Interviewer: The target is a DUF7832 domain-containing protein from Bacillota.

Its sequence is: MCFDKADYYYKKAMEAYCQAYRKKADALTDDDHDEIVRWAGNHIGFFLTWIIRKGFEGELHKELPQALEEVKTGKLPGVDFFLRYCDGKFWDEDLCPEILPFVVRYYDGGQYWKDYVEWVITVLCDLPLEFVGSWEDYLRFEPVLDQAYQDYQDDMEG

The starting binder is: GLEERVEEAVEEISANIDPDDLEELLEVSKEIFSRLVAEGYDELDVFLYLGVGMARVLKEAGLDENPKEFVKELVDWFFSEEGFDLGEFKESLQ

This is the structural model for those sequences.
């Protein structure tokens, strides 16, 4: 089951990138395209950072302990982990079995995107798909995901 | 472009509607959204520019909870069955 892909958002991110830097699409370099795909995938990267910091990554990723540690400490942005080690696709195999029901309900159910957009607009006063979040941005965002998971756990116990 | 159209609309809203009147702000913002989409602008783009523009104006007015509440209600409306379906949006990008 594929939850999301950077490719879904590439066209939107490219349009925003071209406007921001006053470039035409046919003038984009490989470095420009690399940054555009990072813009397109930042929301996925933020979510995977949370997954990894909470120890919910799938067994495939547990064979990469240095990369996981770099994500947990902010040395490797989550979107770069996503693009490099997940090939820009967020699959159920990227998750441990225990967290899968939460991700199906919260992420695949559409509430994650709502929470992400609300946070980007209200806290950053910015537009989704038009930036790569800093480590400090992620840390300010993390409580949103902590709360969503707590709410999910509360619903399961009631 | 769209950014300029939304900036003009946001300025008109802030000049004519009390920033404490959340219901009127939301009603007029939804009308502007529908008008701009009817003119051919992309739904997500209109929503995002309008949301950010209104959030900035309301924060500058020094209001306590109104910017958060406004944005939350606009987001809930946009992603409801009456607004924008994210699943259909993802499929349209393929």
């Amino acid at each position: 089951m594929c939850f999301d892909k950077a490719d879904y958002y590439y066209k939107k991110a490219m349009e925003a990138y071209c406007q921001a830097y006053r470039k035409k699409a046919d003038a984009l370099t490989d470095d420009d395209h690399d940054e555009i795909v990072r813009w397109a995938g930042n929301h996925i990267g933020f979510f995977l950072t949370w997954i990894i910091r909470k120890g919910f990554e799938g067994e495939l990723h547990k064979e990469l302990p240095q990369a996981l540690e770099e994500v947990k400490t902010g040395k490797l942005p989550g979107v770069d982990f996503f693009l490099r080690y997940c090939d820009g696709k967020f699959w159920d195999e990227d998750l441990c079995p225990e967290i899968l029901p939460f991700v199906v309900r919260y992420y695949d159910g559409g509430q994650y995107w709502k929470d992400y957009v609300e946070w980007v607009i209200t806290v950053l006063c910015d537009l989704p798909l038009e930036f790569v979040g800093s480590w400090e941005d992620y840390l300010r965002f993390e409580p949103v995901l902590d709360q969503a998971y707590q709410d999910y756990q509360d619903d399961m116990e009631g | 472009g769209l950014e300029e159209r939304v900036e003009e609309a946001v300025e008109e809203i802030s000049a004519n509607i009390d920033p404490d009147d959340l219901e009127e702000l939301l009603e007029v913002s939804k009308e502007i959204f529908s008008r701009l989409v009817a003119e051919g602008y992309d739904e997500l783009d209109v929503f995002l520019y309008l949301g950010v523009g209104m959030a900035r104006v309301l924060k500058e007015a020094g209001l306590d909870e109104n910017p958060k509440e406004f944005v939350k209600e606009l987001v809930d409306w946009f992603f409801s069955e009456e607004g924008f379906d994210l699943g259909e949006f993802k499929e349209s990008l393929q």

Designer: All the structures and binding effects here come from computation, not measurement.

Interviewer: What do the binder mutations Leu48Ala and Pro67Lys do in the first round?

Designer: The pair ranks far better and becomes the baseline. In helix 4, Pro67 only grazes target Thr122, whereas lysine lies against it and hydrogen-bonds to its backbone. In helix 3, Ala48 gives up most of leucine's contact with target Leu127 and Pro128, while binder Phe47 and Val52 gain contacts nearby. This round cannot credit either mutation alone.

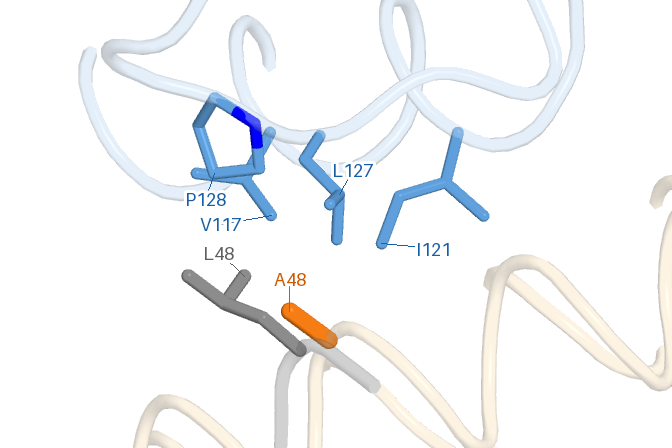
Leu48Ala is shown near target Val117, Ile121, Leu127 and Pro128, with the old side chain gray, the new one orange and target residues blue. Only one of the repeated predictions is pictured each time, with dashes for its possible hydrogen bonds; the discussion ignores those that don't recur across predictions.

Interviewer: What happens with Val52Tyr on that baseline?

Designer: It is computed to be strongly unfavorable. Val52, in helix 3, nestles among target Ile121, Cys125, Asp126 and Leu127. With tyrosine, the binder cannot be placed reliably, which suggests that the site has no room for a large ring.

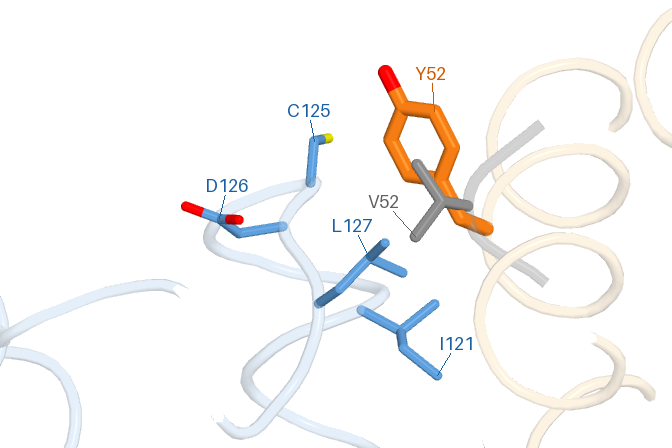
Val52Tyr is shown with target Ile121, Cys125, Asp126 and Leu127.

Interviewer: And Lys72Tyr with Ser80Gln?

Designer: They rank far worse. In the baseline's helix 4, Lys72 rests against target Glu118 and Ser80 hydrogen-bonds to target Lys114. The variant has no dependable docked structure. Losing a positive charge beside a glutamate may matter, but the two effects cannot be separated.

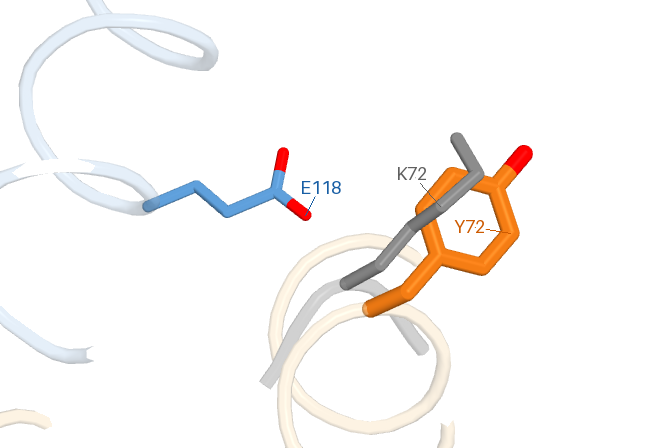
Lys72Tyr appears beside target Glu118.

Interviewer: How do Phe79Ile and Lys90Gly fare?

Designer: They are predicted to destabilize the complex greatly. Phe79, in helix 4, covers target Trp113, Lys114 and Val117. Lys90, in helix 5, forms a salt bridge with target Asp4, hydrogen-bonds to the backbone of target Phe3 and leans on target Tyr8. The variant's placement is uncertain, but glycine has no side chain to do those jobs and tends to loosen helices.

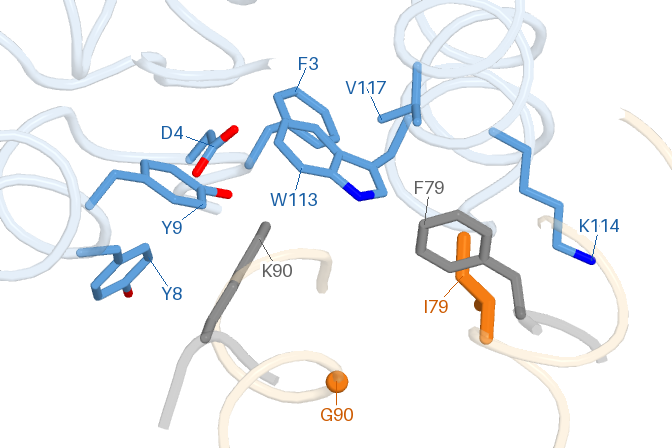
Phe79Ile and Lys90Gly are shown with target Phe3, Asp4, Tyr8, Trp113, Lys114 and Val117.

Interviewer: What about Val71His with Gln94Asp?

Designer: This pair ranks far worse, with no trustworthy binding arrangement. Val71, in helix 4, fits against target Glu118, Ile121 and Thr122. The binder's terminal Gln94 touches target Tyr8, and its backbone hydrogen-bonds to target Lys11. A larger, polar histidine may suit valine's niche poorly, though the aspartate could also contribute.

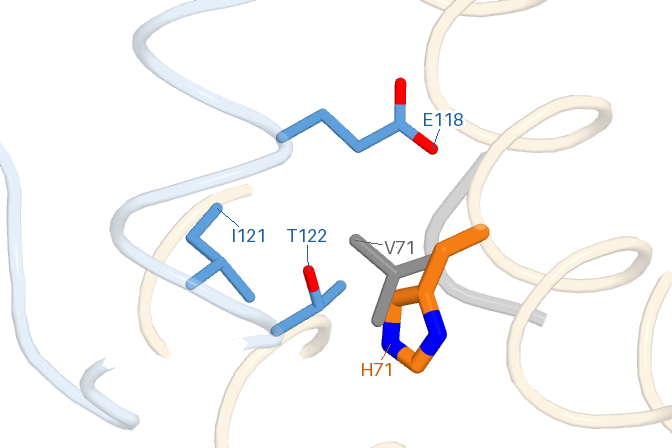
Val71His is shown among target Glu118, Ile121 and Thr122.

Interviewer: What does Ala55Asn do?

Designer: It is computed to be highly unfavorable. Ala55, in helix 3, just brushes target Ile121 and Cys125. Asparagine adds a hydrogen bond to the backbone of that isoleucine, but binder Arg56 loses its own to the cysteine's backbone, and binder Val52 and Lys67 lose some packing. The new bond seems to come at its neighbors' expense.

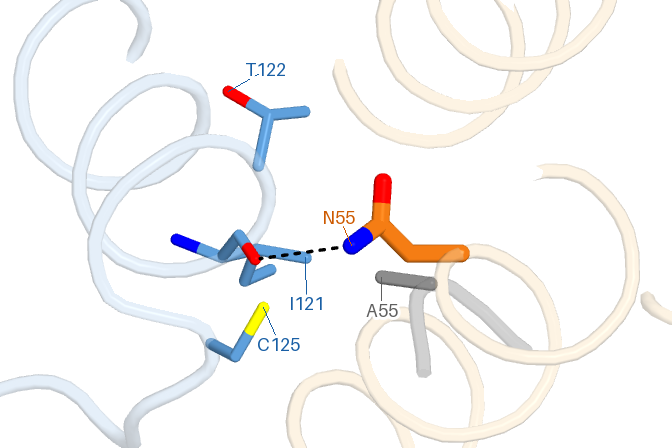
Ala55Asn appears with target Ile121, Thr122 and Cys125.

Interviewer: How does Ser80Asp compare with the baseline?

Designer: It ranks better and is carried forward. Serine's hydrogen bond from helix 4 to target Lys114 becomes a salt bridge, so the likely benefit is a negative charge facing a positive one. Elsewhere, binder Phe89 gains contact with target Lys12, while binder Leu93 leaves target Tyr9.

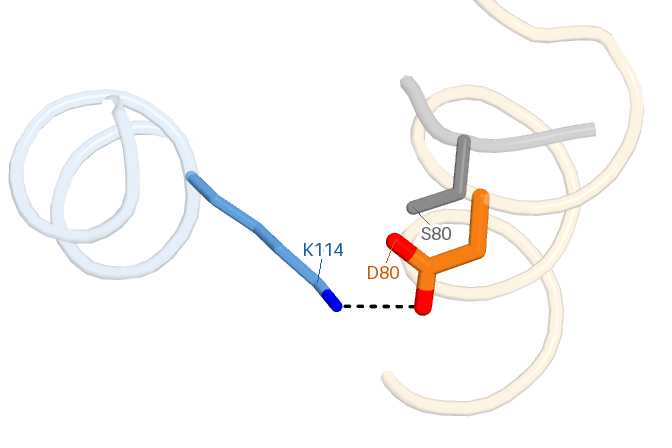
Ser80Asp is shown beside target Lys114.

Interviewer: What comes of Lys67Gln with Phe79Ile?

Designer: The combination ranks far worse. Gln67 loses lysine's hydrogen bond to target Thr122 and hardly reaches that residue, and binder Lys68 loses contact with it too. Ile79 still meets target Trp113 and Lys114, as phenylalanine does. The clearer loss is at position 67, but a branched side chain may also replace a flat ring imperfectly.

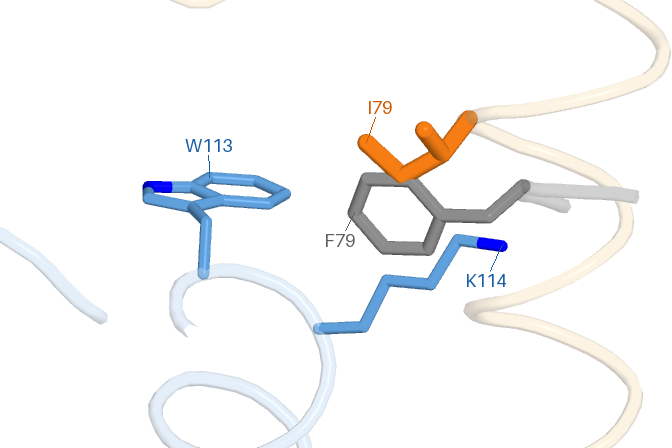
Phe79Ile appears with target Trp113 and Lys114.

Interviewer: And Ala55Val with Leu86Tyr?

Designer: Together they are computed to be unfavorable, although both add contacts. Val55 presses on target Ile121 and Cys125. In helix 5, Tyr86 keeps leucine's contact with target Trp113, reaches target Gly110 and hydrogen-bonds to target Asp4 and Tyr9. However, binder Arg56 loses its hydrogen bond to target Cys125, and binder Phe47 and Lys67 lose packing. The extra bulk may disturb the fit elsewhere.

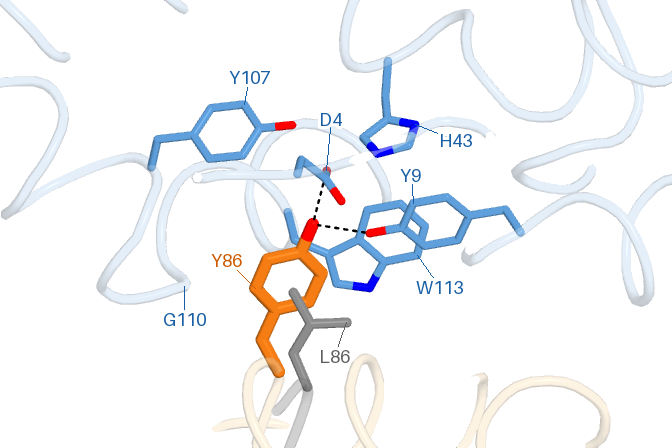
Leu86Tyr is shown with target residues including Asp4, Tyr9, Gly110 and Trp113.

Interviewer: What does Lys67Asn do by itself?

Designer: It is predicted to destabilize the complex. The hydrogen bond to the backbone of target Thr122 disappears, along with close packing there by binder positions 67 and 68. Proline, glutamine and asparagine all make only faint contact, so lysine's length and charged tip probably matter.

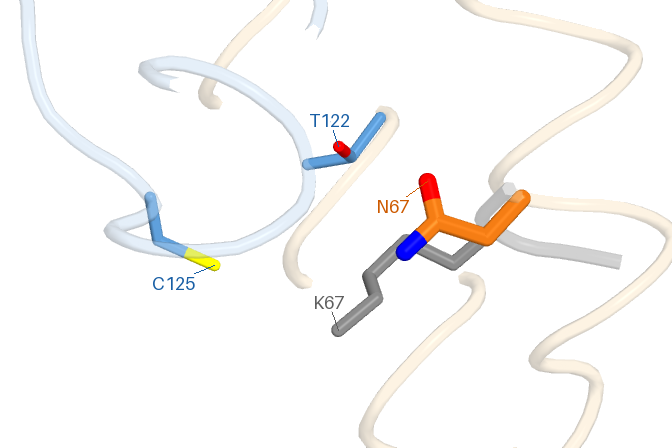
Lys67Asn appears near target Thr122 and Cys125.

Interviewer: How about Asp76Glu?

Designer: That ranks far worse. Asp76, in helix 4, forms a salt bridge with target Lys114. Glutamate finds no lasting partner, and the binder docks differently. The charge is the same, so one extra methylene group apparently upsets the geometry.

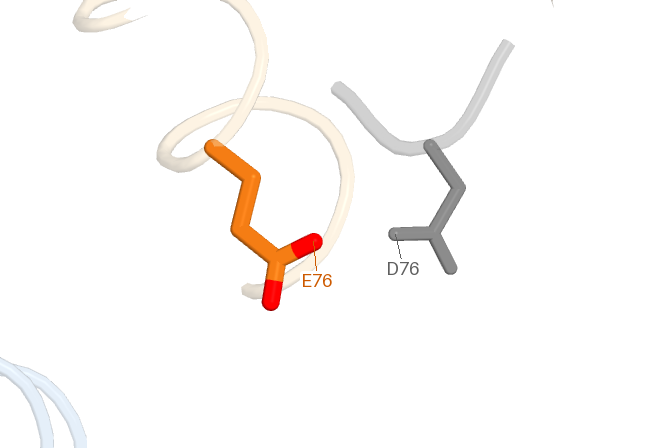
Asp76Glu is shown with the old binder laid onto the new pose and no target residue close enough to draw.

Interviewer: What is the prediction for Phe89Lys?

Designer: It is computed to be unfavorable. Phe89, in helix 5, lies against target Tyr9 and Lys12, whereas lysine contacts target Tyr8 instead. Binder Val52 also loses packing, and binder Asp45 ends up near the like-charged target Glu130. An aromatic ring plausibly suits a tyrosine and lysine patch better than another positive charge does.

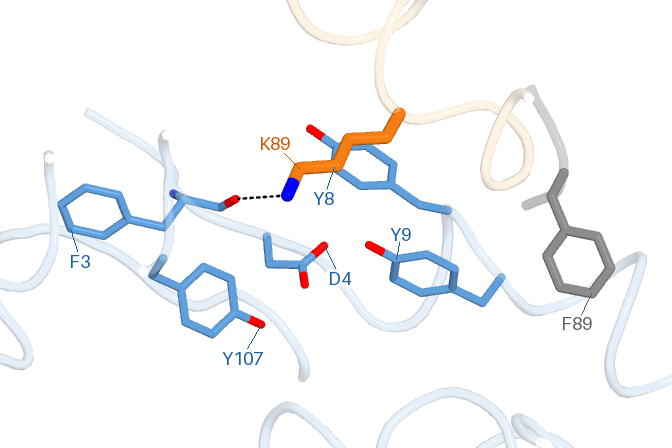
Phe89Lys is shown near target Phe3, Asp4, Tyr8, Tyr9 and Tyr107, with the old binder laid onto the new pose.

Interviewer: And Gln94Trp?

Designer: It ranks better and joins the baseline. At the binder's tail, glutamine by now only skims target Tyr8, and tryptophan makes no consistent contact with the target. The contacts do not explain this gain.

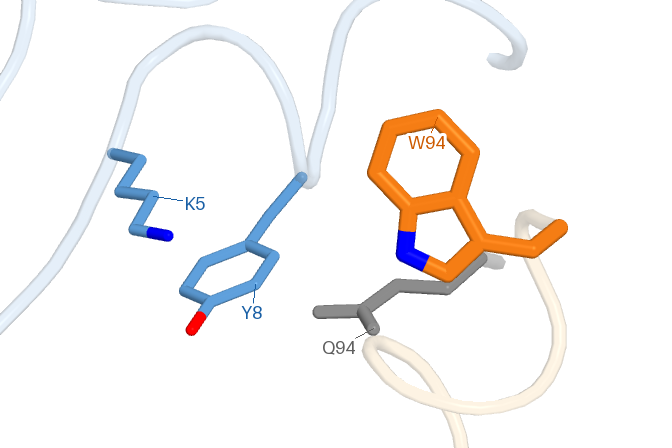
Gln94Trp appears with target Lys5 and Tyr8.

Interviewer: What happens with Val71Phe?

Designer: It is predicted to destabilize the complex severely. Valine's fit against target Glu118, Ile121 and Thr122 gives way to a binder with no reliable placement. Phenylalanine is hydrophobic too, so size is the likely problem, which would also fit the earlier histidine variant.

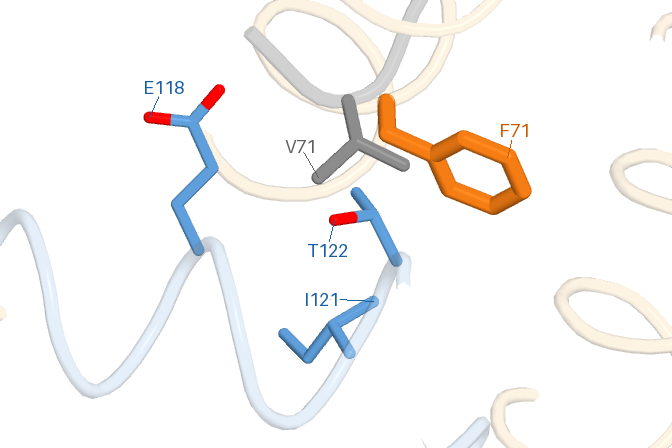
Val71Phe is shown among target Glu118, Ile121 and Thr122.

Interviewer: How do Gly51Tyr and Asp80Glu do?

Designer: They rank far worse, and the docking becomes uncertain. Gly51, in helix 3, sits just within reach of target Ile121, where a tyrosine could collide. Glutamate also lengthens the side chain that pairs with target Lys114. Either mutation, or both, could be responsible.

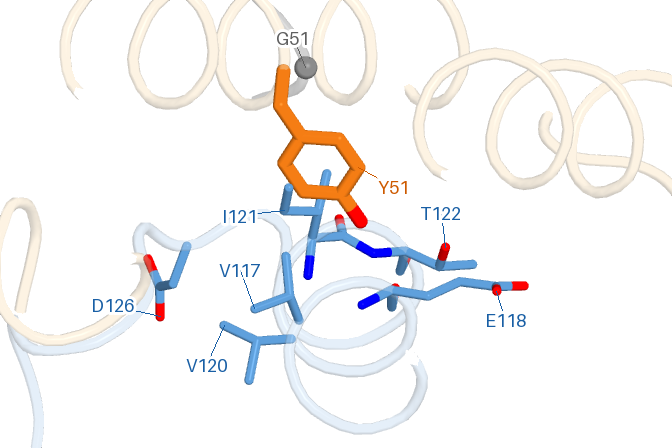
Gly51Tyr is shown near target Val117, Glu118, Val120, Ile121, Thr122 and Asp126, with the variant laid onto the earlier design's pose.

Interviewer: What about Phe47Leu?

Designer: It is computed to be very unfavorable. The ring extends from helix 3 onto target Val117 and Ile121, which leucine scarcely reaches. Hydrogen bonds from binder Glu3 to target Gln19 and from binder Arg56 to target Cys125 also vanish. This hydrophobic patch seems to need the ring's breadth.

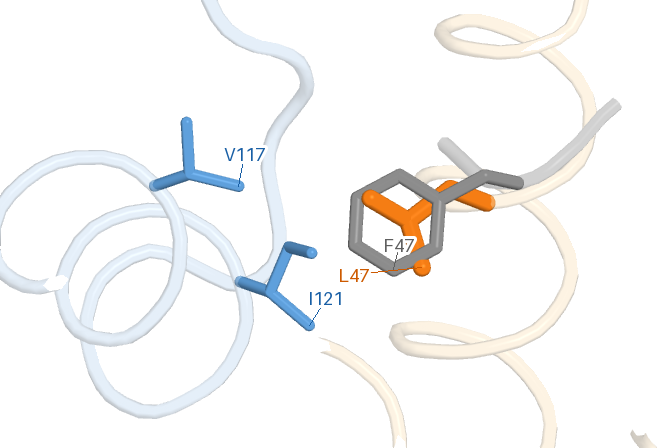
Phe47Leu appears beside target Val117 and Ile121.

Interviewer: What does Ala48Leu do?

Designer: It ranks better, so the starting residue returns to the baseline. Alanine has only glancing contact with target Leu127 and Pro128, while leucine settles onto the proline, probably filling spare space. Binder Leu44 and Lys90 also gain contacts, though binder Val52 loses one. This suggests that Pro67Lys drives the first round's gain, although the background now differs.

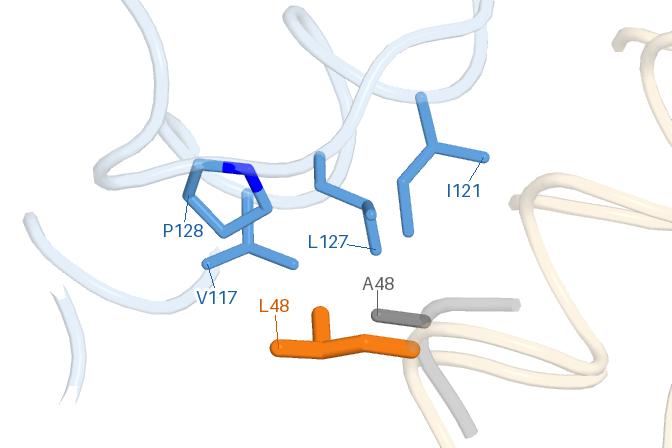
Ala48Leu is shown with target Val117, Ile121, Leu127 and Pro128.

Interviewer: And Phe79Lys with Phe84Leu?

Designer: They are predicted to destabilize the complex greatly. Phe79's packing against target Trp113 and Lys114 is replaced by a positive charge near that lysine. In a binder loop, Leu84 loses phenylalanine's light touch on target Trp113, and binder Phe47 comes off its patch. Repulsion is a plausible cause, but the pair does not isolate it.

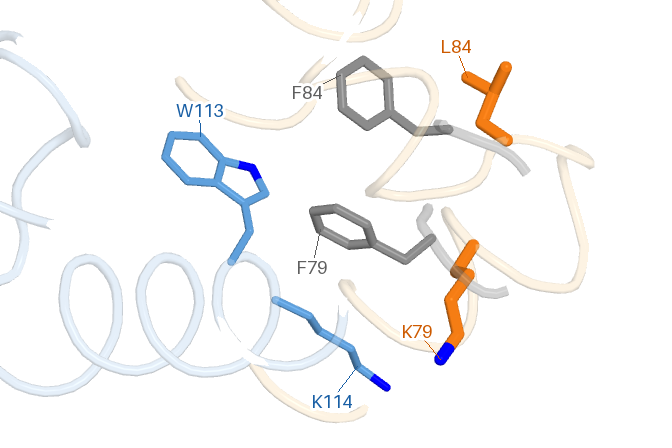
Phe79Lys and Phe84Leu appear with target Trp113 and Lys114.

Interviewer: Which design is best overall?

Designer: The one carrying Pro67Lys, Ser80Asp and Gln94Trp. It ranks far better than the start, and its interface is predicted with confidence. In this model, binder Trp94 rests on target Lys12.

Its sequence is: GLEERVEEAVEEISANIDPDDLEELLEVSKEIFSRLVAEGYDELDVFLYLGVGMARVLKEAGLDENKKEFVKELVDWFFDEEGFDLGEFKESLW

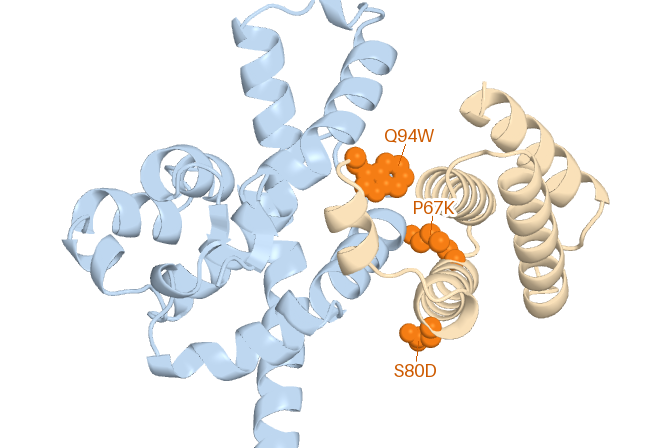
The whole final complex is shown with the target pale blue, the binder pale orange and the side chains that differ from the start as orange spheres.

Interviewer: So what does this target want from a binder?

Designer: The predictions favor a closely fitted hydrophobic core around target Val117, Ile121, Leu127 and Pro128. On the binder, that means phenylalanine at 47, leucine at 48, compact valines at 52 and 71, and probably small residues at 51 and 55. They also favor an aromatic ring at binder position 89, against target Tyr9 and Lys12, and less certainly at 79, against target Trp113. Tryptophan is preferred at 94 for unclear reasons.

Around that core, they favor binder Lys67 and Arg56 reaching the target backbone at Thr122 and Cys125, and binder Asp76 and Asp80 pairing with target Lys114. The best model also keeps salt bridges from binder Asp42 and Asp45 to target Lys12, and from binder Lys90 to target Asp4.

The predictions argue against putting rings in the compact positions, replacing the interface phenylalanines, lengthening binder Asp76, or adding a contact that costs the neighboring residues theirs.